# Mutating a minibinder against a BadF/BadG/BcrA/BcrD-type ATPase domain protein

The target was an ATPase BadF/BadG/BcrA/BcrD type domain-containing protein from unclassified Candidatus Epulonipiscium, possibly represented here by a single domain. Its site, built from helices and loops, mixed aromatic side chains with small polar and charged ones.

Target sequence: MEYVIGIDGGGTKTQVTLCTLNKDIIGGAISGPSNIFSIGVEVTRQSIVQAINESVIEKGYKLEDCKAICIGVASGSWKSVQDAITNIIIYDIGYNGKLIITNDAETALMAGTGGKEGILLIAGTGSICYGINDKGKNCRVGGWGHVFDDEGSAYYISTKILSAVLKAFDGRGAQTKLTQLVLDYYKFDNERDIVAQIYKPHVKKQHVAALAKLIEQAYNENDAIAINIIDDVVDKLFISVDTAIKKLLFSEKVIDVIINGSVIVKNKAIKLNFSNKLKEKYPLINIKPLEKDAAYGATLIAINALKNLNNV

Starting minibinder, 69 residues: SEIRREIRDLIAENVLQDGSEQQKENMLKFFKDQIKLSEEQLDKLAEMIDAIIAGNDAALFEFDFSLLD

Modelled complex:
């Protein structure tokens, strides 16, 4: 039986999915983490080898019947990382067939679109927009880091919350329900303590980003500052997707925009307002949450690569 | 060279946002084993990565990457 292997090498787990050339899932396995820089090359090797053994060898599949392997890993676009992964596949697994090594954004996009052209918008602790068209052109919008980008992310929202609270405190800004929400979150009686808390040495990006969840309560209570912040976030996320649509020539096409990350998926006001704004300009788009795993997306990349090779 | 840019971007991608002592050790081992940097080059990178983890993100942009040639 001919099949392909898709691998999602994540920071917490490695997932393998086996698919026929007709996109039918026939097997898989999950093992430990496989991020070279968070857990090291040796743990990454063990995770990949274990997941392949459990999904392929122990299930009675033959590696010689595997027509292609696609693996998505963090930093998978860099040659040194690709070489390290290639060594694992060739020398530790013994596979010498077609191998595609890519990043986790591409595998996630393909999982969401079913292997077709489209756009992936991620808005979580950080934010990024990625797209690929049917001619193989890709683009990245945003995602340059929280110091000077990641607009529309949880970190971005949190900095806007903190700024508004402090401006209300010193008289530059209007009073806001966000003040008490932040004070209650930290168990503080005074806004001055917020500044000291944020600059403590152990406070990381994710600790600041955790404040973003407070925005929805204030918005639902009709707080004018919270409404302005959500409107700004929607505009920033819209601009990112609008930019990708223009670069990839999607303006007149039926395409999927895949959304992922808590800001865009779990905040009802942001999701609704973003969706309405985007559909108003682009009525032919379909906005979908990412519901399929990236290992399946990697199988679709592998299948597409086989079709392109055969068509040349 | 292209290796200078790759090392800079790998550090930026993996350390600037959530750098840890374990990530530093794993990254330096990767640079040693996979990219074959010298011990002197690794020591200089270690100093820069330590500064970033301590909160001095500017250390990445101040580092002389020609040391990796």
């Amino acid at each position: 039986m001919e099949y392909v292997i898709g691998i999602d090498g994540g920071g917490t787990k490695t997932q393998v999915t086996l698919c026929t050339l007709n996109k039918d899932i026939i097997g898989g396995a999950i093992s430990g983490p496989s991020n070279i820089f968070s857990i090291g090359v040796e743990v990454t090797r063990q995770s990949i080898v274990q997941a392949i053994n459990e999904s392929v060898i122990e299930k009675g599949y033959k590696l010689e019947d595997c027509k292609a392997i696609c693996i998505g890993v963090a930093s998978g676009s860099w040659k040194s990382v690709q070489d390290a992964i290639t060594n694992i596949i060739i020398y530790d697994i013994g596979y010498n067939g077609k191998l595609i090594i890519t990043n986790d954004a591409e595998t996630a996009l393909m999982a969401g679109t079913g292997g077709k052209e489209g756009i992936l918008l991620i808005a979580g602790t950080g934010s990024i927009c990625y797209g690929i068209n049917d001619k193989g052109k890709n683009c990245r919008v945003g995602g340059w880091g929280h110091v000077f980008d990641d607009e529309g992310s949880a970190y971005y929202i949190s900095t806007k919350i903190l700024s508004a609270v402090l401006k209300a405190f010193d008289g530059r800004g209007a009073q806001t329900k966000l003040t008490q929400l932040v004070l209650d979150y930290y168990k503080f009686d005074n806004e001055r303590d917020i500044v000291a808390q944020i600059y403590k040495p152990h406070v990381k990006k994710q600790h600041v980003a955790a404040l973003a969840k407070l925005i929805e309560q204030a918005y639902n209570e009709n707080d004018a500052i919270a409404i302005n912040i959500i409107d700004d976030v929607v505009d920033k996320l819209f601009i990112s997707v609008d930019t990708a649509i223009k670069k990839l020539l999607f303006s007149e096409k039926v395409i999927d925009v895949i959304i992922n990350g808590s800001v865009i998926v779990k905040n009802k006001a942001i999701k609704l307002n973003f969706s309405n704004k985007l559909k108003e300009k682009y009525p032919l788009i379909n906005i979908k949450p990412l519901e399929k795993d990236a290992a399946y997306g990697a199988t679709l990349i592998a299948i597409n690569a086989l079709k392109n090779l055969n068509n040349v | 060279s292209e290796i200078r840019r790759e090392i800079r971007d790998l550090i930026a991608e993996n350390v600037l946002q959530d750098g840890s002592e374990q990530q530093k050790e794993n990254m330096l081992k990767f640079f040693k084993d996979q990219i074959k940097l010298s011990e002197e080059q690794l020591d200089k990178l270690a100093e820069m990565i330590d500064a970033i983890i301590a909160g001095n993100d500017a250390a990445l942009f101040e580092f002389d990457f020609s040391l990796l040639d």

All structures and outcomes were computed, and the estimated effects on binding have not been tested experimentally. Each variant was made from the best design so far and compared with it.

## 1. F30K

Binder Phe30, in helix 2, lay against target Ile36, Phe37, Val41, Ser80, Val81 and Ala84. With lysine in its place, the variant was far inferior by the score, and no reliable pose was obtained. This largely nonpolar patch probably suited an aromatic ring much better than a charge, which is costly to bury.

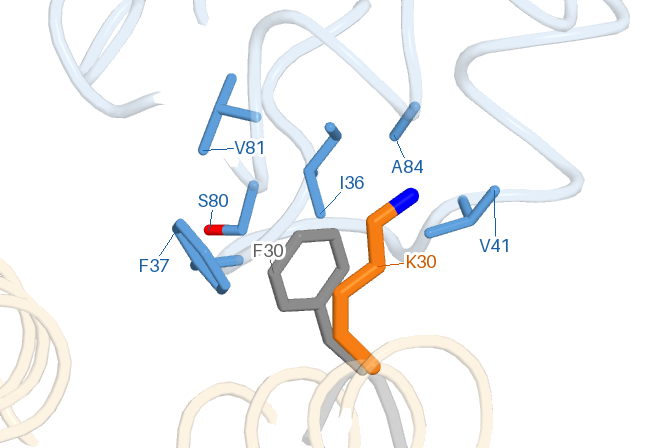
F30K laid onto the earlier design's pose, with the old side chain gray, the new one orange and target residues, including Ile36, Phe37 and Val81, blue. The close-ups each come from a single predicted structure, whose polar contacts are dashed; the text goes by what most predictions agree on, which may be fewer bonds.

## 2. L10F

Phenylalanine replaced binder Leu10, a helix 1 residue resting on target Phe37 and Trp78. The score placed this variant far below the start, and its position on the target was uncertain. Since the side chain stayed hydrophobic, the likely problem was the ring's size or shape.

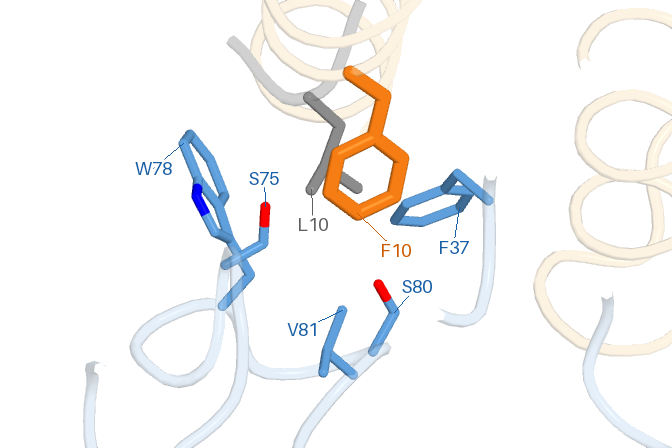
L10F with target Phe37, Trp78 and Val81.

## 3. Q34Y

Binder Gln34, which touched target Ser80 and Ala84 from helix 2, became tyrosine. The score hardly changed, and the mutation was not kept. The ring retained Ala84 and reached target Val41 in place of Ser80, apparently an even exchange.

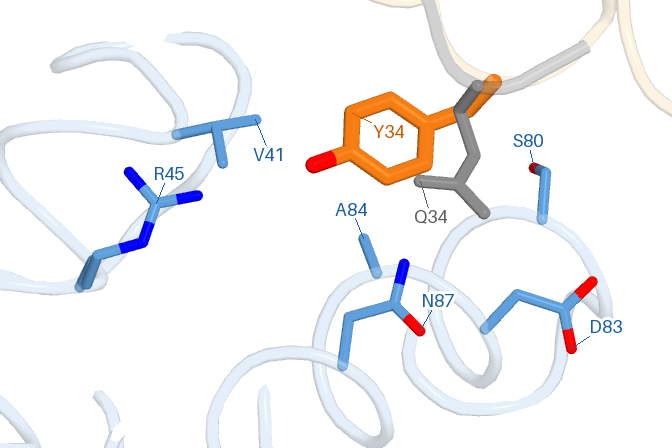
Q34Y with target Val41, Ser80 and Ala84.

## 4. L10F/Q23S

Binder Leu10, against target Phe37 and Trp78, became phenylalanine, while binder Gln23 in helix 2, which grazed target Phe37 and Ser38, became serine. The pair proved far inferior by the score and could not be placed with confidence. L10F alone had done the same, and the serine offered no evident rescue.

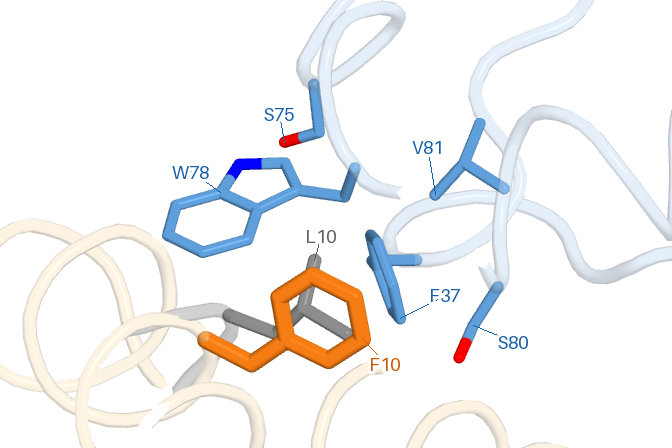
L10F among target Phe37, Ser75 and Trp78.

## 5. E6D/Q34M

Binder Glu6 in helix 1 leaned on target Trp78 and hydrogen-bonded to the side chain and backbone of target Ser80. It was shortened to aspartate, while binder Gln34, on target Ser80 and Ala84, became methionine. By the score, the result was inferior. Asp6 only brushed Trp78 and lacked the hydrogen bonds, while Met34 met target Asp83 and Ala84. Lost reach at position 6 was a plausible cause, though either mutation could have contributed.

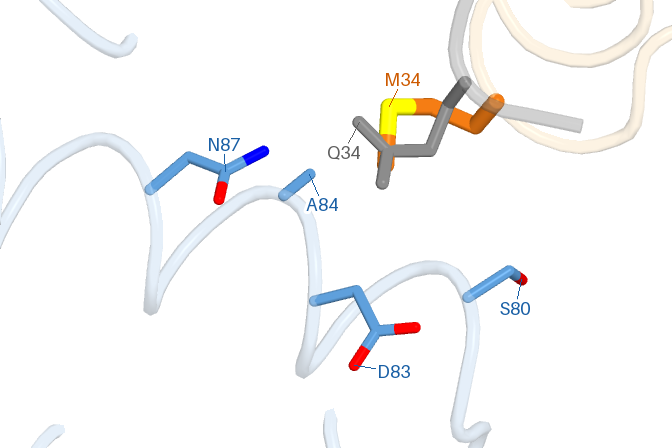
Q34M with target Ser80, Asp83 and Ala84.

## 6. L10D

Aspartate took the place of binder Leu10 beside target Phe37 and Trp78. This variant was far inferior by the score and yielded no dependable pose. A carboxylate would presumably lose hydration against those rings with little in return. Together with L10F, this suggested a need for both nonpolar character and a close fit.

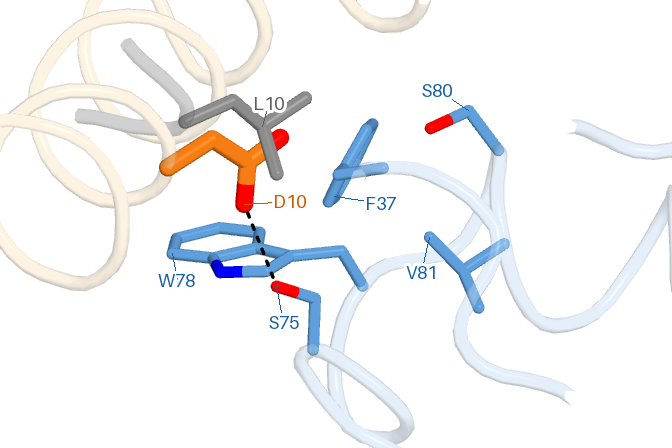
L10D with target Phe37, Trp78 and Val81.

## 7. Q17D/D57Q

Binder Gln17, a loop residue skimming target Gly145 and Lys205, became aspartate, and binder Asp57 in helix 4, without lasting target contact, became glutamine. The variant was superior by the score, and both mutations were carried forward. Asp17 lay against target His146 and hydrogen-bonded to it, whereas Gln57 remained unengaged. The new bond may have helped, but neither mutation was tested alone.

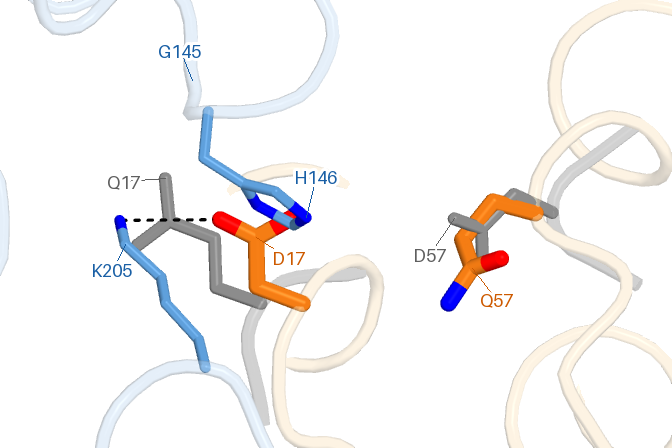
Q17D/D57Q with target Gly145, His146 and Lys205.

## 8. E6D

Binder Glu6, the partner of target Trp78 and Ser80, was now shortened on its own. The score marked the variant as inferior. Asp6 kept the Ser80 hydrogen bonds this time but lost the packing against Trp78, and binder Gln34 lost its Ser80 contact. Glutamate's extra methylene probably let it engage both target residues at once.

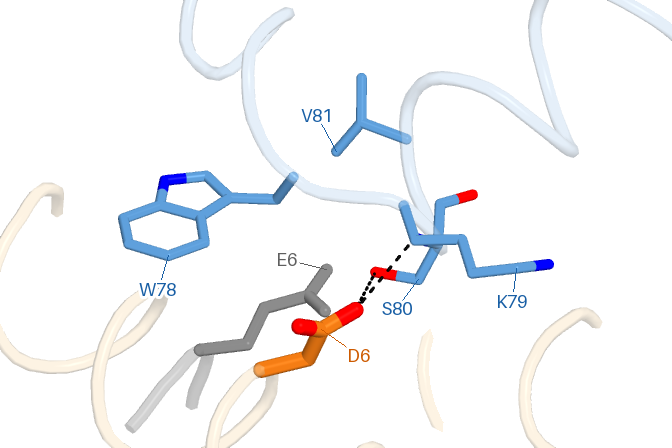
E6D with target Trp78, Lys79 and Ser80.

## 9. F61L

Leucine replaced binder Phe61 in helix 4, which then had no persistent target contact. The two designs were comparable by the score, so phenylalanine stayed. Leu61 was likewise unengaged, consistent with a peripheral position.

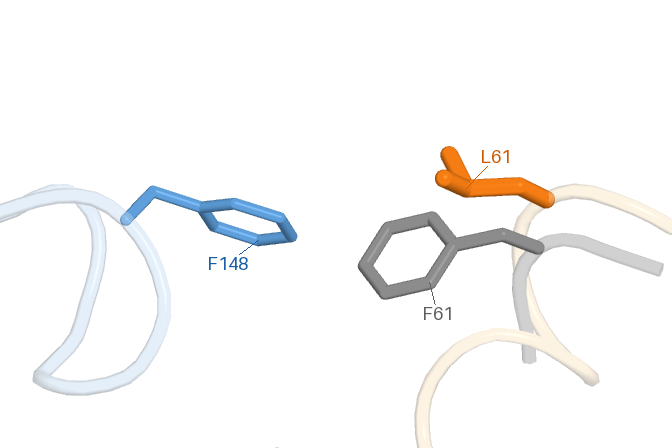
F61L with target Phe148.

## 10. D9E

Binder Asp9, resting on target Trp78 from helix 1, was lengthened to glutamate. Superior by the score, this variant became the best design so far. Glu9 still touched Trp78, while binder Asp17 came near the like charge of target Asp150. The longer side chain may have covered the indole better or stabilized the helix, but the contacts alone did not explain the gain.

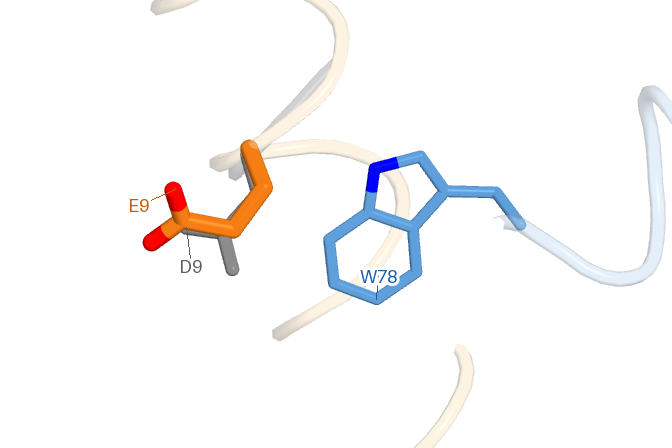
D9E with target Trp78.

## 11. Q34Y

In the updated binder, tyrosine again replaced Gln34, the neighbor of target Ser80 and Ala84. The score stayed about level, and glutamine was retained. As before, Tyr34 lay on target Val41 and Ala84, suggesting that either set of contacts served.

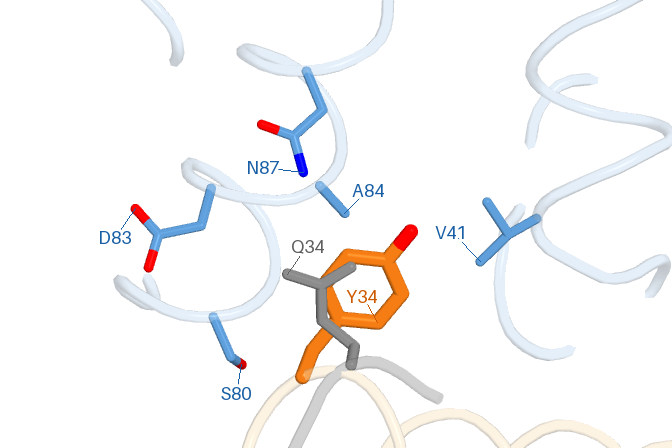
Q34Y beside target Val41, Ser80 and Ala84.

## 12. E13R/D18E

Binder Glu13 in helix 1 hydrogen-bonded to target Ser75 and Trp78 and lay against the latter. It became arginine, while binder Asp18, a loop residue just reaching target Lys205 and Gln206, became glutamate. The outcome was far inferior by the score. Arg13 instead bonded to the backbone of target Gly143, touched target Trp144 and approached the positive target Arg140. Binder Asn14 also lost its bond to Ser75. Broken hydrogen bonds and charge repulsion were the likeliest causes, since Glu18 kept the same faint contacts, though the mutations were not separated.

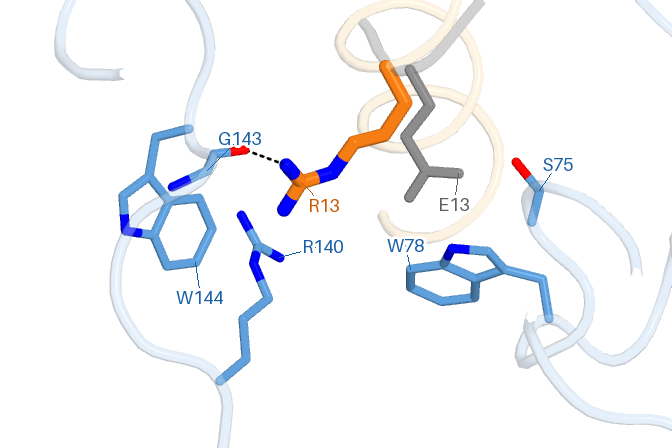
E13R with target Ser75, Trp78, Arg140 and Trp144.

## 13. D17Q/E25K

By now, binder Asp17 touched and hydrogen-bonded to target His146, formed a salt bridge with target Lys205 and sat near target Asp150. It reverted to glutamine, while binder Glu25 in helix 2, without stable target contact, became lysine. Little changed in the score, and neither mutation was adopted. Gln17 rested on target Gly145, and Lys25 stayed unengaged. Relief of repulsion from Asp150, or an effect of Lys25, may have offset the lost bonds, leaving the value of Asp17 uncertain.

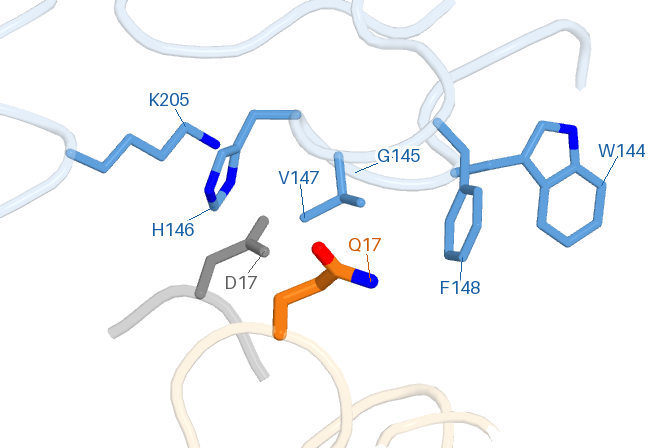
D17Q with target Gly145, His146 and Lys205.

## 14. N14L

Binder Asn14 in helix 1 touched target Phe37 and hydrogen-bonded to target Ser75. Changing it to leucine gave a variant far inferior by the score. Leu14 held no consistent contact, and binder Asp17 lost its contacts with target His146. Leucine is similar in size but has no hydrogen-bonding side chain, so the amide probably anchored this end of the helix and the adjoining loop.

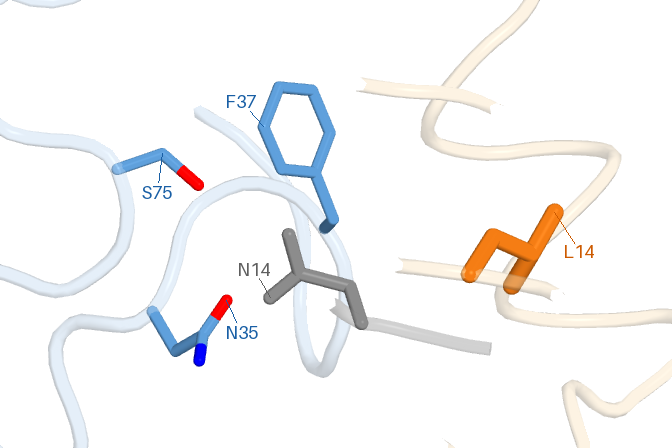
N14L with target Asn35, Phe37 and Ser75.

## 15. I7V/L60Y

Binder Ile7 in helix 1 and Leu60 in helix 4, neither in sustained contact with the target, became valine and tyrosine. This pair was superior by the score and was carried forward. The new residues made no regular contact either, so the interface offered no direct explanation. Altered packing within the binder was possible, but neither mutation could be credited individually.

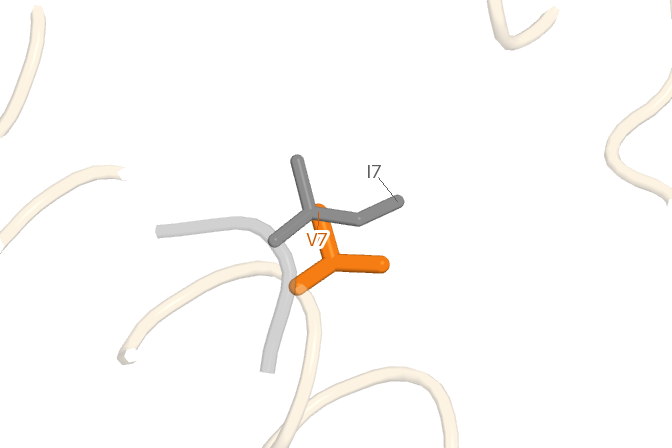
I7V, with no target residue close enough to be drawn.

## 16. E6P/I35V

Binder Glu6 now lay on target Trp78 and Lys79, hydrogen-bonding to target Ser80 and the Lys79 backbone. It became proline, while binder Ile35 in helix 2, against Ser80, became valine. By the score, the variant was far inferior. Pro6 kept only the Trp78 contact, Val35 scarcely reached Ser80, and binder Gln34 lost Ser80 too. Proline cannot make glutamate's hydrogen bonds and may have distorted the helix, though the shorter valine could also have contributed.

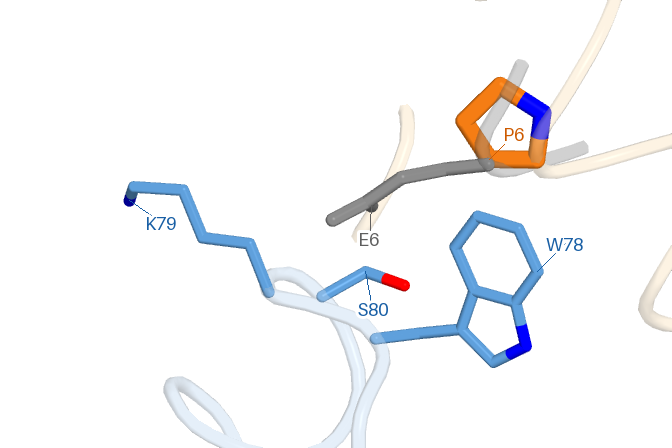
E6P with target Trp78, Lys79 and Ser80.

## 17. E13R/Q23N

Arginine replaced binder Glu13, which hydrogen-bonded to target Ser75 and Trp78, and asparagine replaced binder Gln23, at the fringe of target Phe37 and Ser38. The combination was far inferior by the score. Arg13 again bonded to the target Gly143 backbone near target Arg140, while Asn23 stayed marginal. Binder Asp17 gained a backbone hydrogen bond with target His146, but binder Arg5 and Leu10 lost Trp78, and binder Glu6 lost its bond to target Lys79. Similar losses with different companion mutations pointed to the charge reversal as the probable cause.

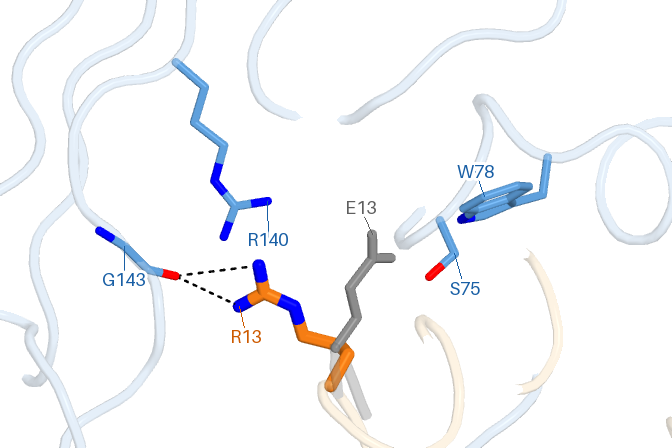
E13R with target Ser75, Trp78, Arg140 and Gly143.

## The final design and the target's preferences

The best design overall was variant 15, carrying I7V/D9E/Q17D/D57Q/L60Y. It was far superior to the start by the score, and its interface was predicted with confidence.

Final sequence: SEIRREVRELIAENVLDDGSEQQKENMLKFFKDQIKLSEEQLDKLAEMIDAIIAGNQAAYFEFDFSLLD

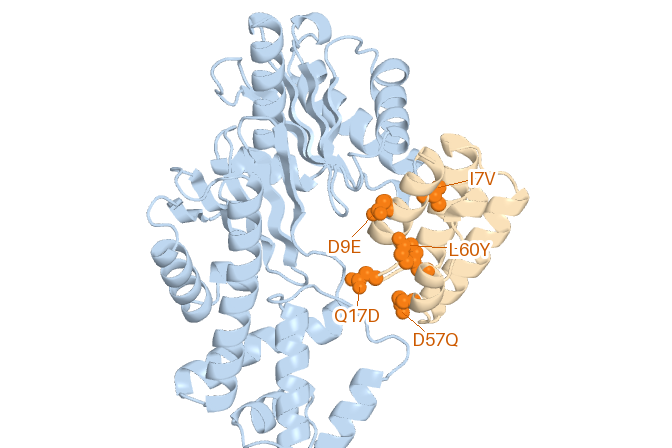
The final complex, with the target pale blue, the binder pale orange and side chains that differ from the start as orange spheres.

The predictions favored a binder whose first two helices gathered around target Phe37, Ser75, Trp78 and Ser80. On the binder, the nonpolar contacts called for an aliphatic leucine at position 10 and a large hydrophobic residue, here phenylalanine, at 30. The polar contacts called for glutamate's reach and charge at 6 and 13 and a small amide at 14, while glutamate was preferred to aspartate at 9. Binder Asn26 and Met27 also met target Phe37 but were never varied.

Binder positions 34 and 61 tolerated tyrosine and leucine, respectively, although Phe61 touched target Phe148 in the final model. Q17D/D57Q and I7V/L60Y were supported only as pairs. The changes to avoid in the binder, as modeled, were aspartate or a bulky ring at 10, a charge at 30, leucine at 14, a shorter acid at 6, and probably proline at 6 or a positive residue at 13, near target Arg140.